Q: The target is a lipocalin/cytosolic fatty-acid binding domain-containing protein from Protostomia: MAAAFAGTWKLVESEKFDEYMKGCGVGLVTRTAANQLKPSQVISVDGDKITIKTLSTFKNTEVSFTLGQEFEETTADGRKMKTTYKMDGDKLVADLKPTKDGDTPSTYVREITPAGMTMTLTVKDVVCLRKYVKE

The starting binder is a nanobody: QVQLQESGGGLVQPGGSLRLSCAASGSISRLDDMGWYRQAPGKQRELVAAISDEGNTAYADSVKGRFTISRDNAKNTVYLQMNSLKPEDTAVYYCTADNFRRKEDYWGQGTQVTVSS

The two are predicted to dock like this:
């Protein structure tokens, strides 16, 4: 159930995030600043409608969507993506499709674990792991 | 073509202050995120501070509470106020800016900051 993702989640562990951002074509200043941050995710769930806020001192983003319905978002580094979120078993999976030549597709997978929430970000052959704990 | 020019570096005693400035010139259509980096002899270049196009900031842990980044978008200028300087802050400081649309980053030539008795 998507309701399991509801809450406020704080980043505590990150692997290969710089490599992931490079694979996405994220600019240098944005990328190096992002590597210094431990953002929070605030996730709200109302049936199949979800809002995800990503909060930090440097960049804040917010997306609101209905599961299974494609929507457009702009990433913190200015890429416009067409994104679809779906449940795959207990995992919340996002496919991000680029809208411009030169931008690369990517995937997010969020999963609840005994320790918290694990977010896996994939672009090309890079797999980034970011772990969050509930506040 | 965008050129970044740093100024304000120099020699200062421990505990002192310096203010760095970086002015952008040339064919400036848009500067998005801007920042300051430094490189000490024998060390890797590291981020000191960044400021977003909306004015939000990020700092390296080693400078939090001592350094302040700011920007003046009307002048296409970014500043670094450096207070309570320590010998470990000795480095060449570089100004940087991203252009998201062009997927380009720009660098200044650097300005030396030396903190010594």
């Amino acid at each position: 159930m998507a309701a399991a993702f509801a809450g406020t989640w704080k980043l505590v562990e990150s692997e290969k995030f710089d490599e992931y951002m490079k694979g996405c074509g994220v600019g240098l200043v944005t990328r190096t600043a992002a590597n210094q941050l431990k953002p929070s995710q605030v996730i709200s769930v109302d049936g199949d409608k979800i809002t995800i806020k990503t909060l930090s001192t440097f960049k804040n983003t917010e997306v609101s969507f209905t599961l299974g319905q494609e929507f457009e978002e702009t990433t913190a580094d200015g890429r416009k993506m067409k994104t679809t979120y779906k449940m795959d078993g207990d995992k919340l999976v996002a496919d991000l499709k680029p809208t411009k030549d030169g931008d690369t597709p990517s995937t997010y997978v969020r999963e609840i674990t005994p320790a918290g929430m694990t977010m896996t970000l994939t672009v090309k052959d890079v797999v980034c792991l970011r772990k969050y704990v509930k506040e | 073509q965008v050129q970044l020019q740093e100024s304000g570096g120099g020699l200062v005693q421990p505990g002192g202050s310096l203010r760095l400035s970086c002015a952008a010139s040339g064919s400036i259509s848009r500067l998005d995120d801007m920042g300051w980096y430094r490189q000490a002899p024998g060390k890797q270049r590291e981020l000191v501070a960044a400021i977003s196009d909306e004015g939000n900031t990020a700092y390296a842990d080693s400078v939090k509470g001592r350094f302040t980044i700011s920007r003046d978008n009307a002048k296409n200028t970014v500043y670094l106020q450096m207070n309570s300087l320590k010998p470990e802050d000795t480095a060449v400081y570089y100004c940087t800016a991203d252009n998201f649309r062009r997927k380009e980053d720009y660098w200044g030539q650097g300005t030396q900051v030396t903190v010594s008795s």

Where do they meet?

A: The site spans a helical stretch, including target L28, V29 and T30, and loops carrying target F58, K59 and D77. Numbering runs sequentially along each chain, and residues belong to the binder unless marked as the target's. All structures and outcomes here are computed predictions, untested by experiment.

Q: What is the expected effect of A58L on binding?

A: It is expected to enhance binding and becomes the incumbent, the design that subsequent trials build on and are compared with. In CDR2, alanine reaches only target F58, while leucine also meets target A33, Q36 and L37, probably burying more surface.

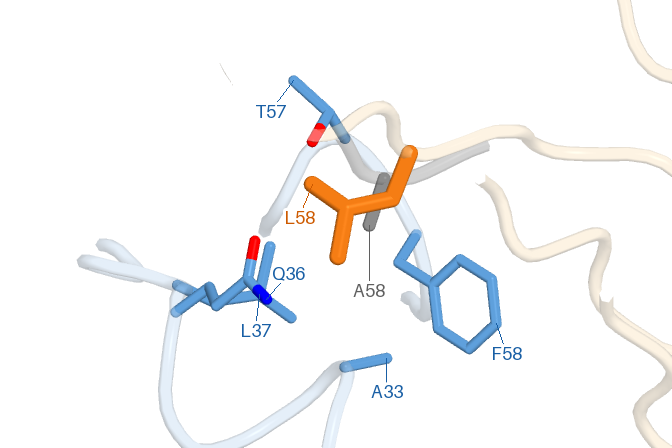
A58L, with the old side chain gray, the new one orange, and target A33, Q36, L37, T57 and F58 blue. Each close-up shows one of several predicted models, with close polar atoms joined by dashes; the text follows the consensus of the predictions, so the two can differ.

Q: How would you describe the impact of A50E/N56S?

A: Strongly negative, as modelled. Both CDR2 positions lose target F58, and the binder shifts, with E50 forming salt bridges to target K22 and R31. A charge may suit the aromatic patch poorly, but neither substitution is tested alone.

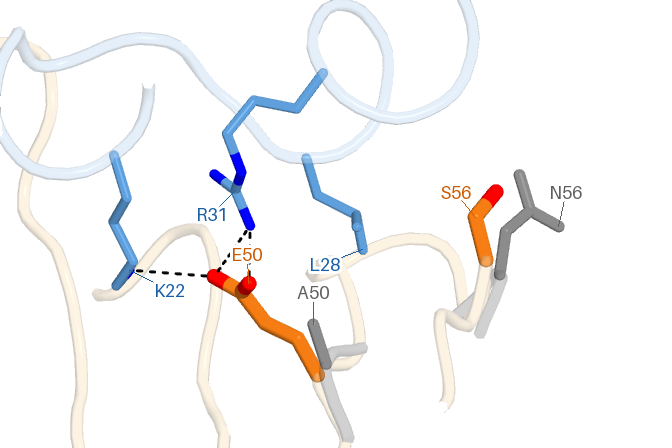
A50E/N56S near target K22, L28 and R31, with the old binder overlaid on the new pose.

Q: Is I51D enhancing, neutral or detrimental?

A: Detrimental, in the prediction. Either CDR2 residue only grazes target F58, so the contacts don't explain the loss.

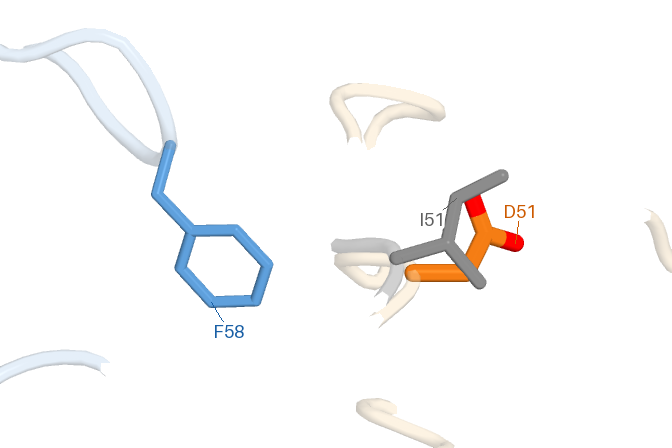
I51D beside target F58.

Q: What should I expect from I51W/T57H?

A: Diminished predicted binding. Both CDR2 positions stay marginal to the interface, and contacts are gained elsewhere, leaving the cause unclear.

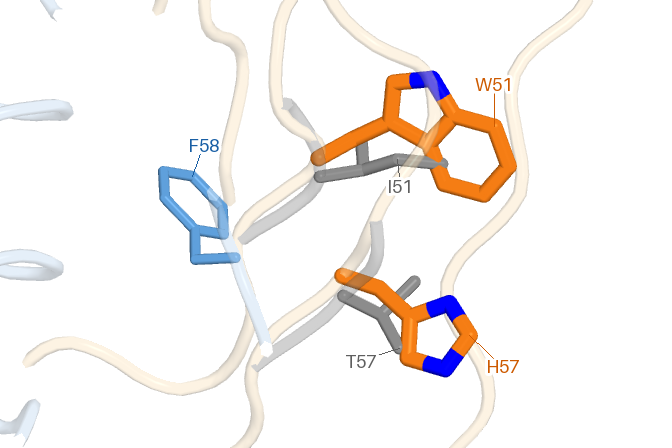
I51W/T57H beside target F58.

Q: What impact does N56V have?

A: A strongly negative one, the prediction suggests. Valine still lies against target F58 but cannot make asparagine's hydrogen bond to that residue's backbone. Nearby D53 also loses its salt bridge to target K59, so the branched side chain may unsettle CDR2.

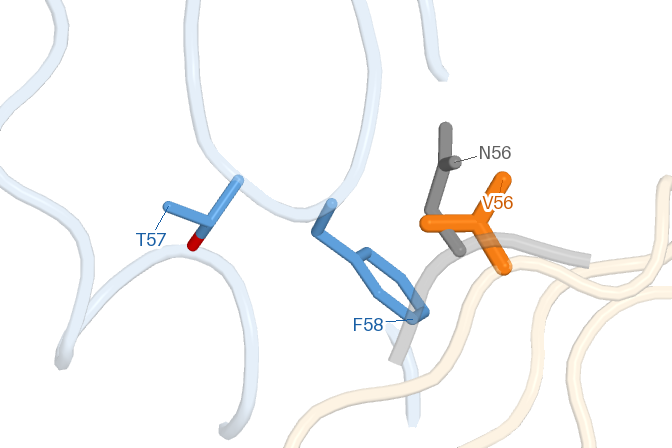
N56V beside target T57 and F58.

Q: How would you classify F100R?

A: Highly detrimental to computed affinity. The CDR3 phenylalanine rests on target D77 and G78, whereas arginine meets target V26 and G27 in a shifted pose, and D33 loses several contacts. The ring may help position the binder.

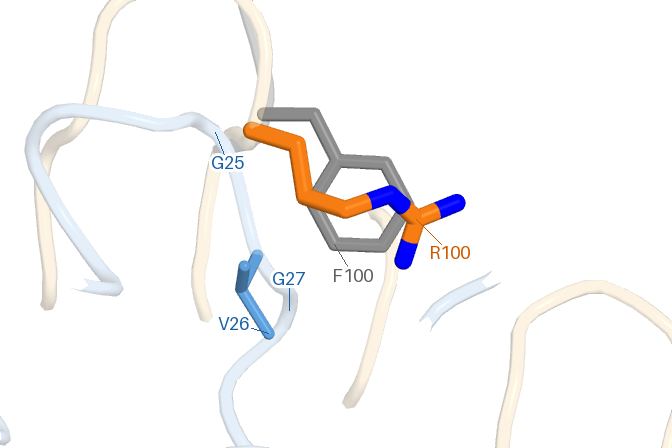
F100R near target G25, V26 and G27, with the old binder overlaid on the new pose.

Q: What is S52G/D98L expected to do?

A: It is expected to diminish binding greatly. In CDR2, glycine gives up serine's packing against target F58 and K59. In CDR3, leucine still touches target V29 but loses aspartate's hydrogen bonds to target V29 and T30. The binder also moves.

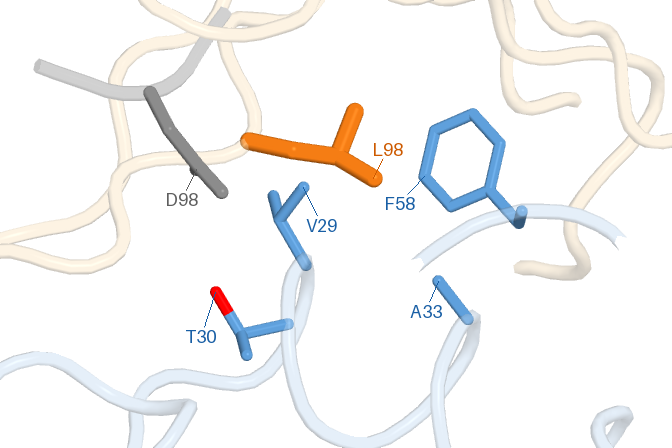
D98L near target V29, T30, A33 and F58, with the old binder overlaid on the new pose.

Q: And the impact of T57S/D98L?

A: Strongly negative in the model. Position 57 stays peripheral, while position 98 again loses its bonds to the backbone of target V29 and T30 and the latter's side chain. Aspartate suits exposed amides at the start of a helix, so D98L is the likely cause in both trials, though never isolated.

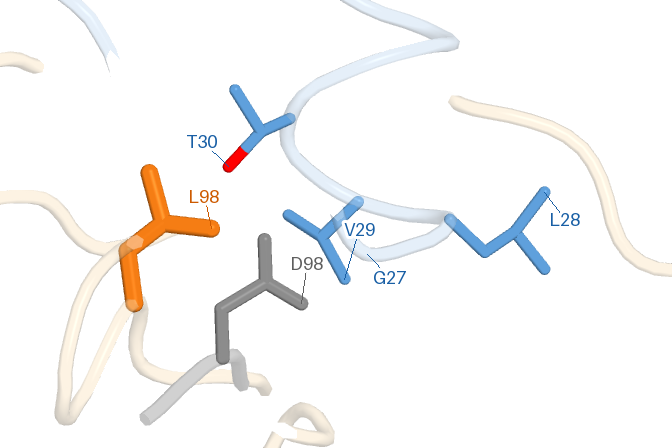
D98L beside target G27, L28, V29 and T30.

Q: Which class does D33S fall into?

A: Roughly neutral for predicted affinity, so the incumbent stays. This CDR1 serine keeps the hydrogen bond to target T30 and the packing against target V29 and F58. Aspartate's salt bridge to target K59 disappears and seems dispensable.

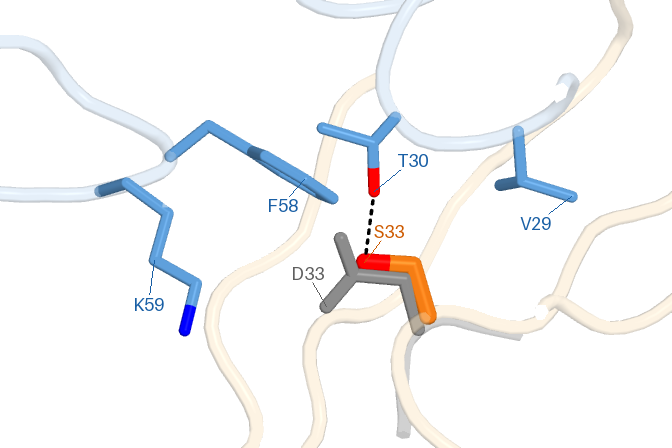
D33S beside target V29, T30, F58 and K59.

Q: What effect should S52K have?

A: Binding is expected to fall sharply. Lysine keeps serine's contact with target F58 but not target K59, which also loses its salt bridges to D33 and D53. Crowding or repulsion between the lysines could be responsible.

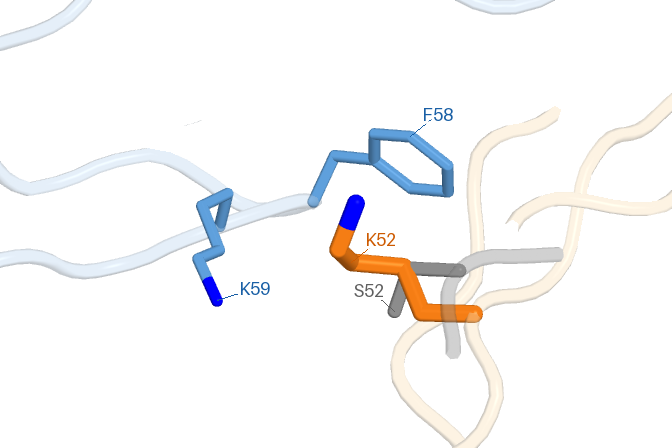
S52K beside target F58 and K59.

Q: How would you describe N56G/L58Y?

A: Positive, by prediction, and it becomes the incumbent. Glycine gives up asparagine's hold on target F58, and tyrosine keeps only target A33 and Q36 among leucine's partners. However, the backbone of binder T57 now hydrogen-bonds to target T57, and L47 regains target A33. The loops may fit together better, though neither substitution can take sole credit.

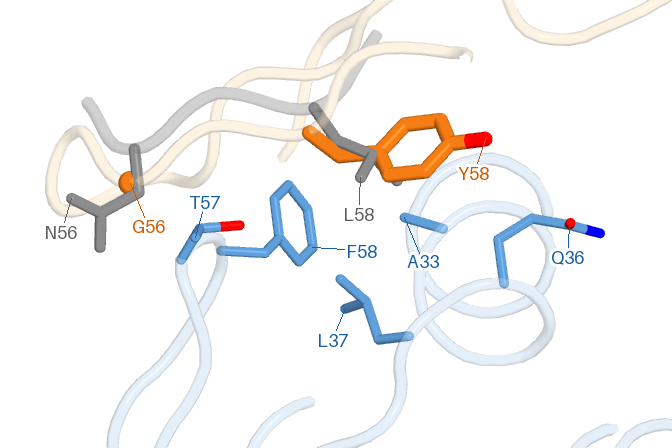
N56G/L58Y beside target A33, Q36, L37, T57 and F58.

Q: Is D33Y enhancing, neutral or detrimental?

A: Highly detrimental, as computed. Tyrosine bonds to the backbone of target A76 but loses the hydrogen bond to target T30 and the salt bridge to target K59. Several CDR2 contacts go too. Since serine is tolerated, bulk or the missing hydrogen bond probably matters more than charge.

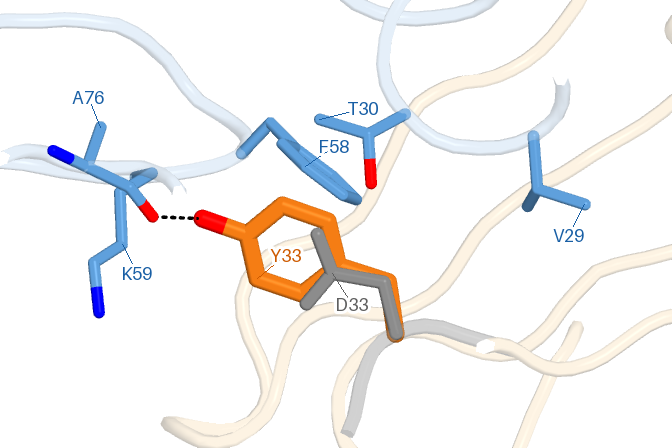
D33Y beside target V29, T30, F58, K59 and A76.

Q: What is the expected effect of F100L?

A: Much weaker predicted binding. Leucine retains target D77 but not target G78, and contacts elsewhere loosen. A flat ring seems to fit this loop better than a branched hydrophobic group.

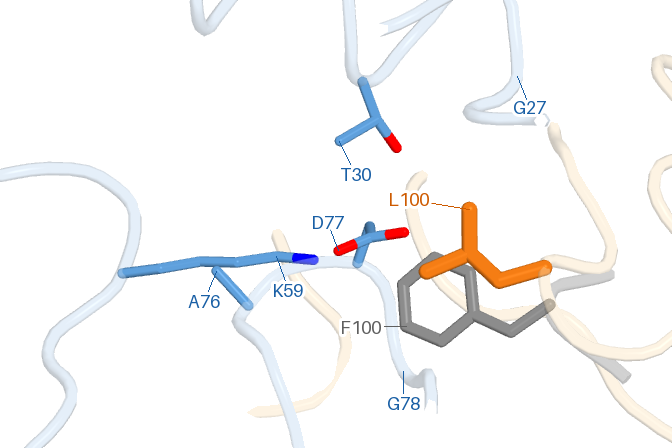
F100L with target A76, D77, G78 and surrounding residues.

Q: What impact do they have together, as D33Y/F100L?

A: Strongly negative, as modelled. The hydrogen bond to target T30 and the contact with target G78 are both lost, and neither substitution rescues the other.

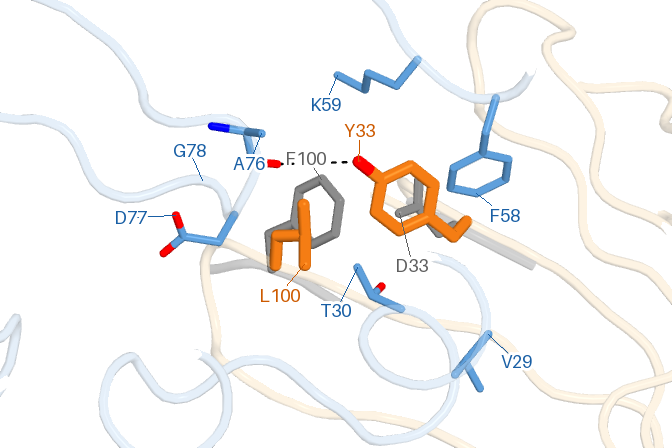
D33Y/F100L with target V29, T30, F58, K59, A76, D77 and G78.

Q: How would you classify G56N/D105T?

A: About neutral in the prediction, so the incumbent stands. In CDR3, threonine loses target G27 but keeps aspartate's packing and backbone hydrogen bond at target L28. N56 and Y58 gain contact with target F58, perhaps offsetting hydrogen bonds lost by binder S52 and T57.

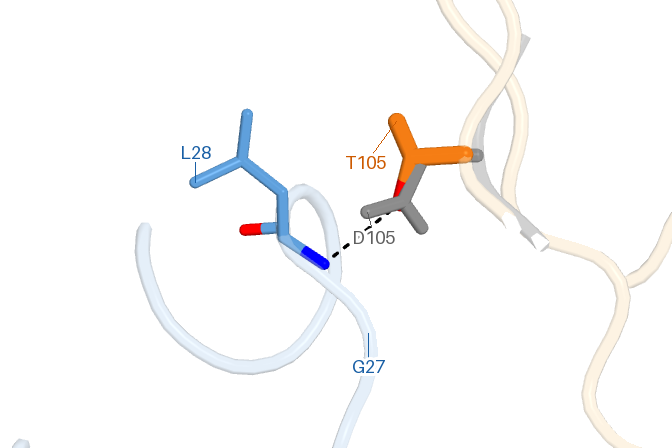
D105T beside target G27 and L28.

Q: Which design is best overall?

A: The one carrying N56G/A58Y relative to the start. It is predicted to bind far better than the starting nanobody, with a confidently modelled interface.

Its sequence is: QVQLQESGGGLVQPGGSLRLSCAASGSISRLDDMGWYRQAPGKQRELVAAISDEGGTYYADSVKGRFTISRDNAKNTVYLQMNSLKPEDTAVYYCTADNFRRKEDYWGQGTQVTVSS

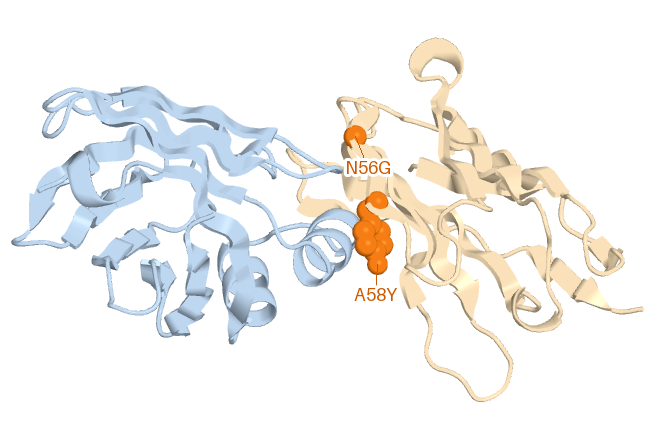
The final complex, with the target pale blue, the binder pale orange and the changed side chains as orange spheres.

Q: What does this target want from a binder?

A: At the target's helix, the predictions favor compact hydrogen-bonding side chains: aspartate at binder position 98, aspartate or serine at 33, and aspartate or possibly threonine at 105. Framework Y37, L47 and W107 supply the surrounding packing, and position 100 does best with phenylalanine against target D77 and G78.

Around target F58 and K59, they favor small residues at 50 and 52, with D53 supplying a salt bridge and G56 paired with Y58. They argue against replacing I51, adding charge at 50, or placing tyrosine at 33, lysine at 52, valine at 56, leucine at 98, or leucine or arginine at 100.